# Swapping residues in a nanobody against a *Catenovulum sediminis* protein

The starting design is a 122-residue nanobody that rests all three CDR loops against a largely helical target, a carboxymuconolactone decarboxylase family protein from *Catenovulum sediminis*.

Target sequence: MRQNFFSAQERATLAWTEALTKLTHDDNMDNLRTQMQRHFKDKQIVDITLAICNIDSWNRFVAGFGADVGSYQPGQYS

Starting nanobody: QVQLQESGGGSVQAGGSLKLSCAASGRPPLILSLGWFRQAPGQDREFVATIDLGGTTDYADSVKGRFTISRDNAKNTGYLQMNSLKPEDTAVYYCAARVIEAGYLSAIDGYWGQGTQVTVSS

Predicted starting complex, target first:
């Protein structure tokens, strides 16, 4: 574990990512959002959050359909 | 796996300009920081510029005022605009990035591109 080599911005983004991925409802989201706001404007936080949602969607597709889902092309299976 | 591919290198006369690109491909990434490094023959790889996710930049003293790093997060691409090029800027330029890995327990990993040659003739 290399947490001591992460910048404050990286640590805030990592914590935000973990909380949004796990969605355990036990996280203090107000505190996590405040830490993000120390480093990012609100529009940036929305864009970062959309990127996290995209990664998580990809991970769920891979988990559900297997590793080759990443090579999908539109029309590939139709 | 995330792959980084540099482009935009080439030959140019002193005083000229080039723009390098670094495109990330593979699994969807969240790029935390992106940087450019360079290596001239017989020398160690040296830092050129970095940009973090918030847009904060840093530059080596030798390129300040001449080089500009930028990023387009929607395209997962970084850029290095190089103006007022000097023969001393001749090197292989490498892109490097720190990313959150898709499919891992929110890990941060580092990647390097394979490099692009920049040659500046007098």
């Amino acid at each position: 574990m290399r947490q001591n080599f992460f910048s404050a911005q990286e640590r805030a983004t990592l914590a935000w990512t973990e909380a949004l991925t796990k969605l355990t409802h036990d996280d203090n989201m107000d505190n996590l959002r405040t830490q993000m706001q120390r480093h990012f404007k609100d529009k940036q936080i929305v864009d970062i959050t959309l990127a996290i949602c995209n990664i998580d969607s990809w991970n769920r597709f891979v988990a559900g359909f297997g590793a080759d889902v990443g090579s999908y092309q539109p029309g590939q299976y139709s | 796996q995330v792959q980084l591919q540099e482009s935009g290198g080439g030959s140019v006369q002193a005083g000229g300009s080039l723009k390098l690109s670094c495109a990330a491909s593979g699994r969807p990434p969240l790029i935390l920081s992106l940087g450019w490094f360079r290596q001239a023959p017989g020398q160690d790889r040296e830092f050129v510029a970095t940009i973090d996710l918030g847009g904060t930049t840093d530059y080596a003293d030798s390129v300040k005022g001449r080089f500009t790093i930028s990023r387009d997060n929607a395209k997962n691409t970084g850029y290095l605009q190089m103006n007022s090029l000097k023969p001393e800027d001749t090197a292989v330029y490498y892109c490097a990035a720190r990313v959150i890995e898709a499919g891992y327990l929110s890990a941060i990993d580092g990647y390097w591109g394979q490099g692009t040659q920049v040659t500046v003739s007098s």

Numbering runs sequentially along each chain, not by an antibody scheme. In CDR1, P28 lies against target W58, and L32 against target E10 and T13. In CDR2, D52 and the L53 backbone hydrogen-bond to target Q9, while the L53 side chain meets target F40 and I48. In CDR3, R98 forms a salt bridge with target E10, the G103 backbone bonds to target N59, and I100, S106 and I108 cover target T17, E18, F6 and L14.

All structures and binding effects here are model predictions, and experiments might show otherwise. Each round swaps nanobody residues in the running best and is compared with it.

## Round 1: I100Q

What does I100Q do in CDR3?

Prediction: It is strongly disfavored by the calculation. Isoleucine lies against target T17, whereas with glutamine the model finds no reliable binding arrangement. A polar amide probably substitutes poorly for a branched hydrocarbon here.

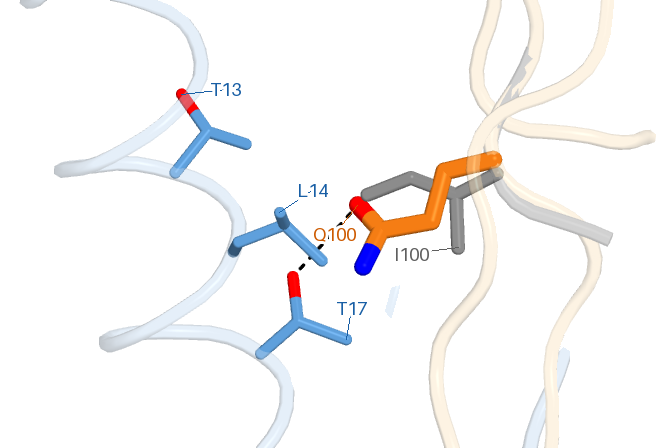
I100Q near target T13, L14 and T17, with the old side chain gray, the new one orange and target residues blue. Here and below, any dashes link polar atoms that lie close in one sampled model; a bond that most other predictions lack is treated as absent in the text.

## Round 2: P28V+L53H

How does P28V+L53H fare across CDR1 and CDR2?

Prediction: The pair is computed to be highly unfavorable, and the nanobody's placement becomes uncertain. P28 loses its rigid ring beside target W58, and a polar imidazole replaces the leucine against target F40 and I48. Either could be responsible.

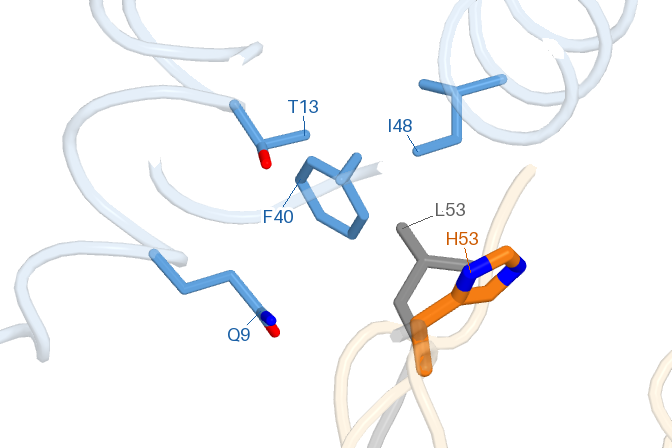
L53H with target Q9, T13, F40 and I48.

## Round 3: G54A+S106M

What follows from G54A+S106M?

Prediction: These swaps are predicted to stabilize the complex and enter the running best. Where glycine only grazed the target, A54 meets target F40 and makes a backbone hydrogen bond to target Q44. S106 lay against target E18, while the longer methionine reaches target T17 and T21. Added nonpolar contact plausibly helps, though neither swap is tested alone.

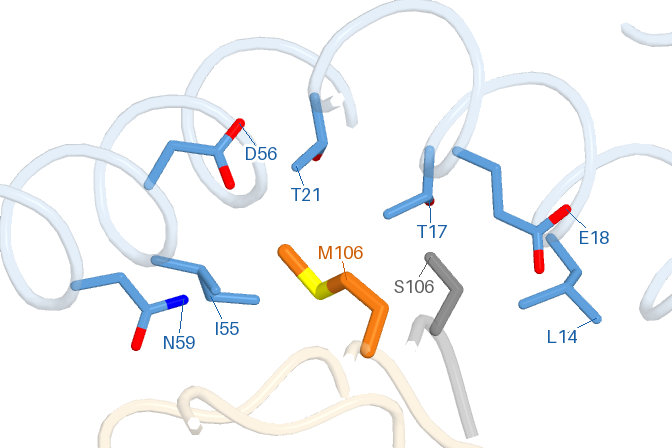
S106M with target L14, T17, E18, T21, I55, D56 and N59.

## Round 4: P29F

What happens with P29F in CDR1?

Prediction: The calculation favors it, and it is carried forward. Like the proline, F29 only brushes target I55, but its neighbors change: P28 gains target N54 and I55, and L30 gains target A51. Meanwhile, L32 leaves target E10 and I100 leaves target T17. The benefit may come indirectly, from a resettled loop.

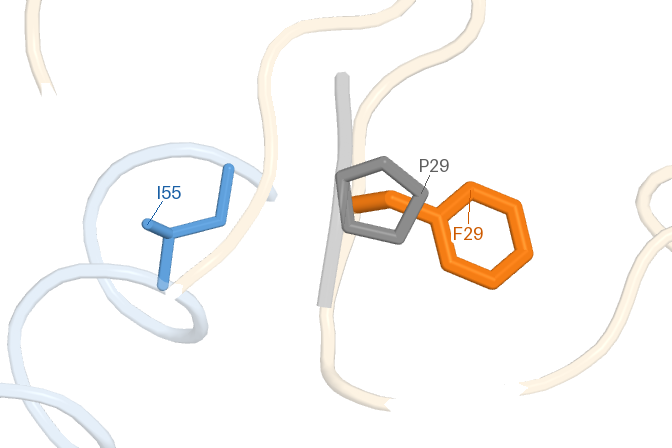
P29F beside target I55.

## Round 5: D52N

How does D52N affect CDR2?

Prediction: It is computed to be unfavorable. Asparagine stays against target Q9 but loses aspartate's hydrogen bond to it. The charged carboxylate is probably the better acceptor for that glutamine's amide.

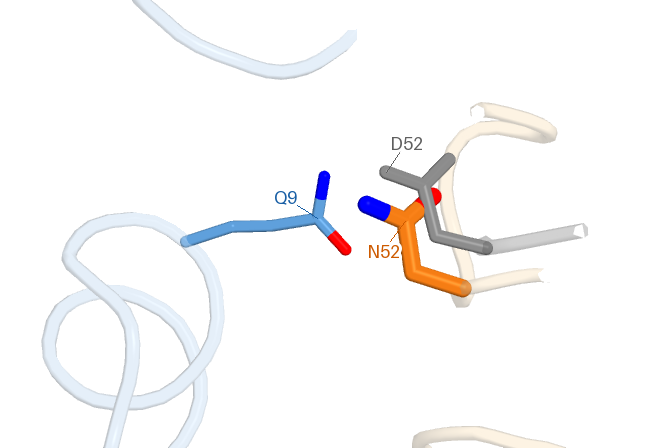
D52N beside target Q9.

## Round 6: L53E+E101W+G103Y

What is the effect of L53E+E101W+G103Y?

Prediction: The trio is predicted to destabilize the complex severely, leaving no trustworthy docked structure. A charge replaces the leucine facing nonpolar target F40 and I48. Large rings replace E101, which skimmed target I55, and G103, whose backbone bonded to target N59. Both charge burial and crowding are possible causes.

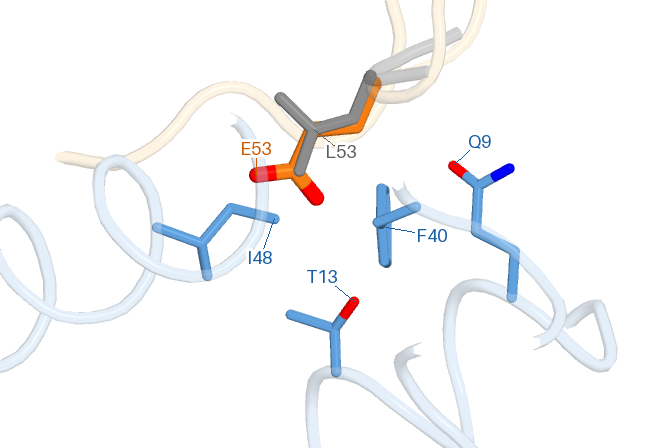
L53E with target Q9, T13, F40 and I48.

## Round 7: P28M+A107D+I108A

Where does P28M+A107D+I108A lead?

Prediction: The calculation strongly disfavors it. M28 keeps proline's contacts with target N54, I55 and W58. D107 brings a charge near target F6 and L14, where alanine had no lasting contact, and A108 retains target F6 but loses target E10 and L14. Poorer coverage of this nonpolar patch may outweigh gains elsewhere, including a hydrogen bond from S33 to target E10.

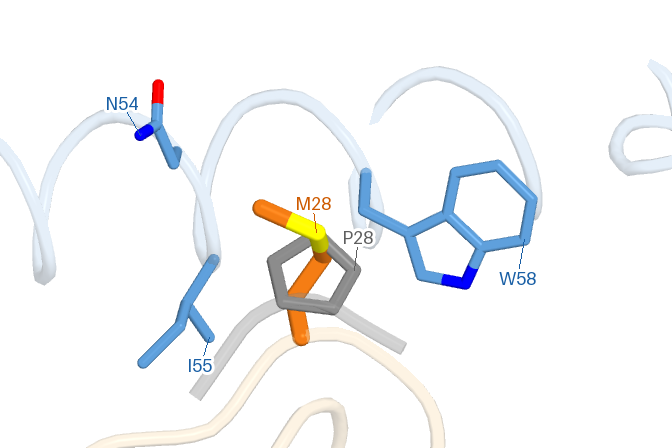
P28M with target N54, I55 and W58.

## Round 8: A54G+M106T+I108L

How does A54G+M106T+I108L compare?

Prediction: It is computed to be unfavorable. G54 gives up target F40 and Q44 for a backbone bond to target Q9. T106 leaves target T17, E18 and T21, touching target I55 and hydrogen-bonding to target D56 and N59 instead. L108 keeps only target F6. The new polar bonds apparently do not repay the lost packing.

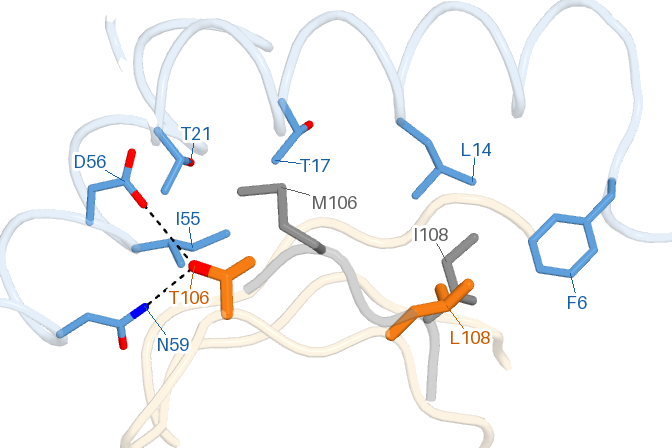
M106T+I108L, with the old binder laid onto the new pose, near target F6, L14, T17, T21, I55, D56 and N59.

## Round 9: R27K+L32Q+G103S

What comes of R27K+L32Q+G103S?

Prediction: The set is computed to be roughly neutral, so the running best stands. K27 lies against target W58 as arginine did. Q32 keeps target T13, adds target E10 and hydrogen-bonds to target Q9 and T13, while S103 loses glycine's bond to target N59. The nanobody shifts, bringing its framework against target M1 and R2 and taking I108 off target L14. Gains and losses seem to cancel.

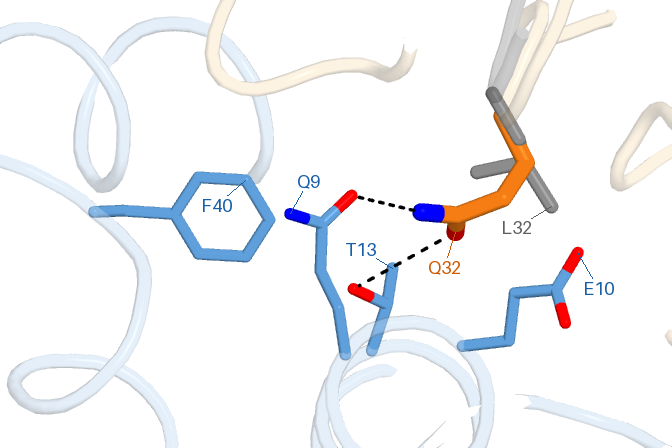
L32Q with target Q9, E10, T13 and F40.

## Round 10: P28S+A102R+M106G

What does P28S+A102R+M106G change?

Prediction: It is predicted to destabilize the complex. S28 hydrogen-bonds to target N54 and the target I55 backbone, but neither it nor R102 keeps its predecessor's contact with target W58. Glycine forfeits methionine's coverage of target T17, E18 and T21, and the backbone bonds to target Q44 and N59 disappear. Lost packing is a likely contributor.

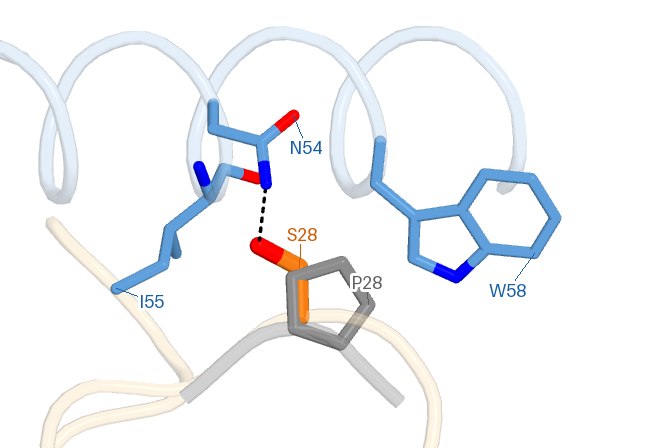
P28S with target N54, I55 and W58.

## Round 11: E101D

What does E101D do in CDR3?

Prediction: This swap is disfavored by the calculation. Glutamate only skims target I55, and the shorter aspartate makes no persistent contact. The backbone bond to target N59 passes from G103 to A102, L30 leaves target A51, and A107 replaces I108 against target F6. These exchanges do not clearly explain the result.

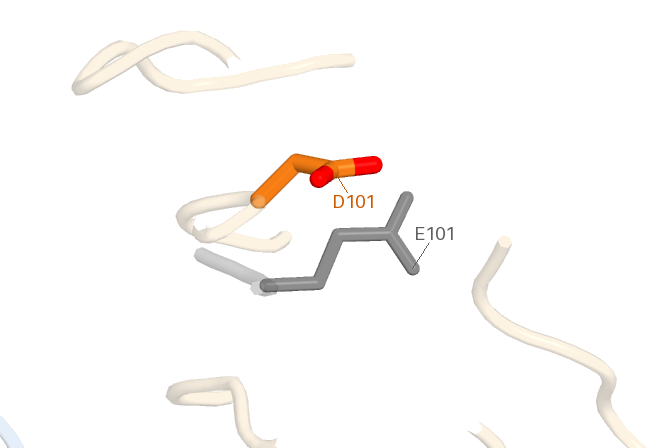
E101D, with no target residue close enough to be drawn.

## Round 12: R27G+L53M+A102T

How does R27G+L53M+A102T fare?

Prediction: The combination is computed to be unfavorable. Positions 27 and 102 both lose contact with target W58, although T102 takes over from G103 in bonding to target N59. M53 keeps target F40 and I48 and adds target T13, but drops the backbone bond to target Q9. Uncovering the tryptophan may be part of the cost.

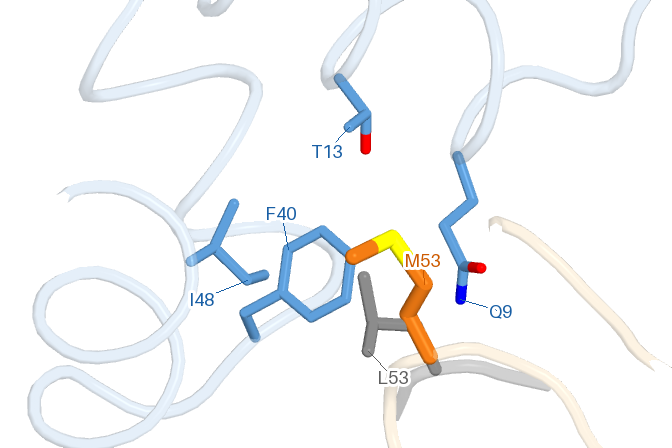
L53M with target Q9, T13, F40 and I48.

## Round 13: L30Y

What happens with L30Y in CDR1?

Prediction: It is predicted to destabilize the complex greatly. Leucine touches target A51, while tyrosine also reaches target T13, I48, I52 and I55 and hydrogen-bonds to target T17. The added contacts do not explain the outcome, though the ring may crowd this space between helices.

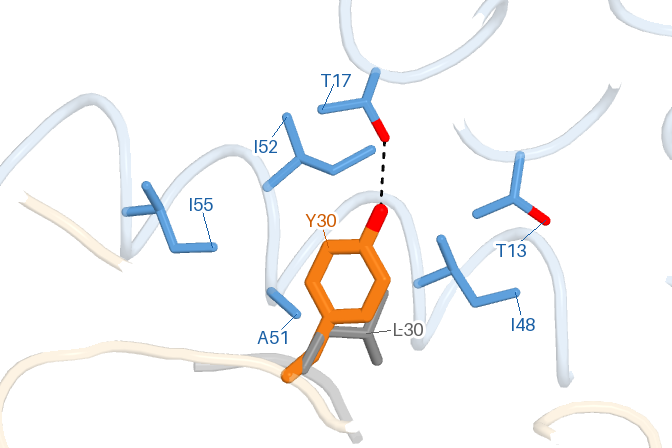
L30Y among target T13, T17, I48, A51, I52 and I55.

## Round 14: L53V

What is the effect of L53V in CDR2?

Prediction: The calculation strongly disfavors it. Valine still meets target F40 and I48, but the backbone bond to target Q9 goes. Its shorter, beta-branched shape may fit less well, suggesting that nonpolar character alone is insufficient here.

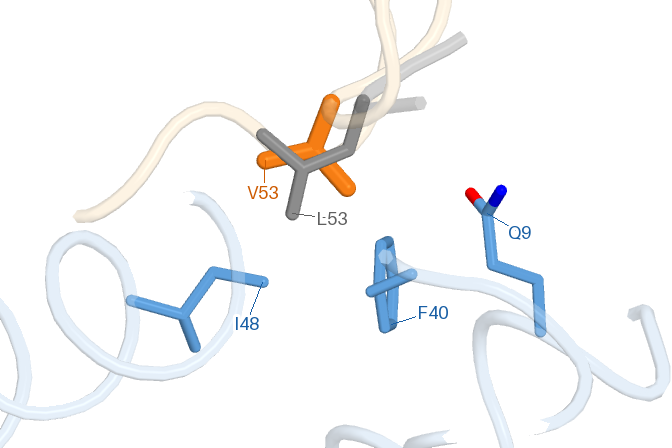
L53V with target Q9, F40 and I48.

## Round 15: R98I+I100T

What follows from R98I+I100T?

Prediction: The pair is computed to be highly unfavorable. I98 loses arginine's salt bridge with target E10 and its contact with target F6. T100 only grazes target L14, where isoleucine rested, and CDR2 loses its backbone bonds to target Q9 and Q44. As in round 1, a polar residue at 100 accompanies a large predicted loss, but the missing salt bridge may matter too.

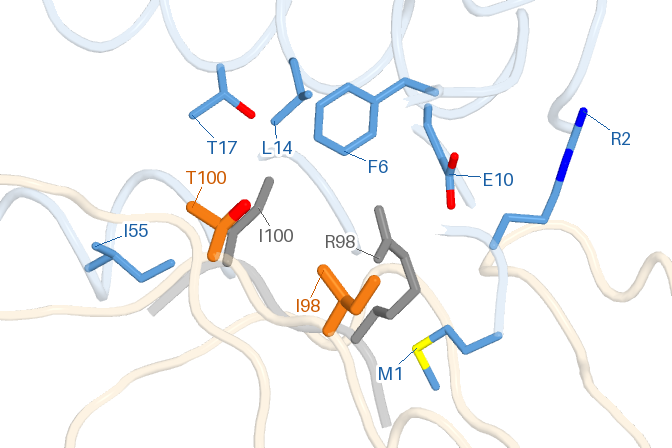
R98I+I100T with target M1, R2, F6, E10, L14, T17 and I55.

## Round 16: E101L+A102N+L105Y

Where does E101L+A102N+L105Y lead?

Prediction: It is favored by the calculation and becomes the running best. Where glutamate skimmed target I55, L101 makes a backbone bond to target N59. N102 leaves target W58, and Y105 gives up leucine's contacts with target T21 and I55. Elsewhere, R27 bonds to target N59, Y104 gains target K22 and M106 gains target L14, while CDR2 loses its backbone bonds to target Q9 and Q44. A resettled CDR3 may explain the gain, but no single swap can be credited.

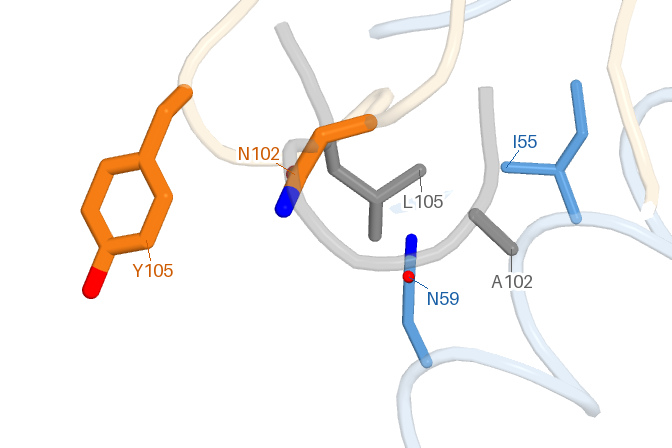
A102N+L105Y, with the old binder laid onto the new pose, near target I55 and N59.

## The final design

The best design overall carries P29F+G54A+E101L+A102N+L105Y+S106M. It is computed to be far more favorable than the start, with a confidently modelled interface.

Final nanobody: QVQLQESGGGSVQAGGSLKLSCAASGRPFLILSLGWFRQAPGQDREFVATIDLAGTTDYADSVKGRFTISRDNAKNTGYLQMNSLKPEDTAVYYCAARVILNGYYMAIDGYWGQGTQVTVSS

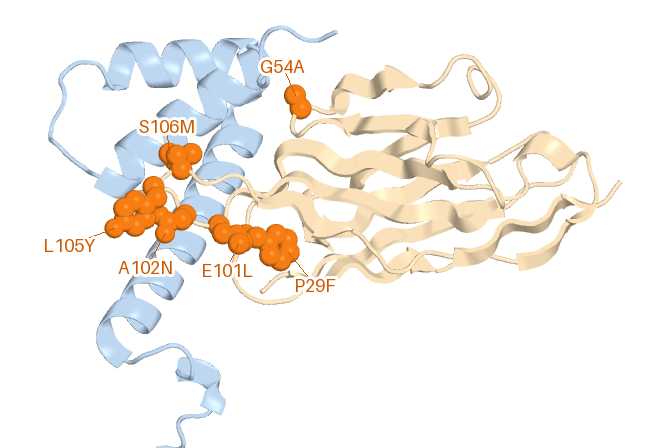
The whole final complex, with the target pale blue, the binder pale orange and side chains that differ from the start as orange spheres.

## What does this target want from a binder?

The predictions favor nonpolar coverage supported by well-placed polar bonds. In CDR3, that means isoleucines at 100 and 108 over target L14 and F6, with M106 and Y104 along the helix from target L14 to K22. CDR2 is best served by leucine at 53 against target F40 and I48, with alanine beside it. In CDR1, R27 and P28 cover target W58, helped indirectly by F29. The favored polar links are D52 to target Q9, R98 to target E10, and R27 and the L101 backbone to target N59.

The calculations argue most directly against glutamine at 100, valine at 53, asparagine at 52, aspartate at 101 and tyrosine at 30. Combined swaps also caution against shrinking 106 or 108, removing R98 or uncovering target W58. Extra contacts or hydrogen bonds alone do not reliably improve predicted binding.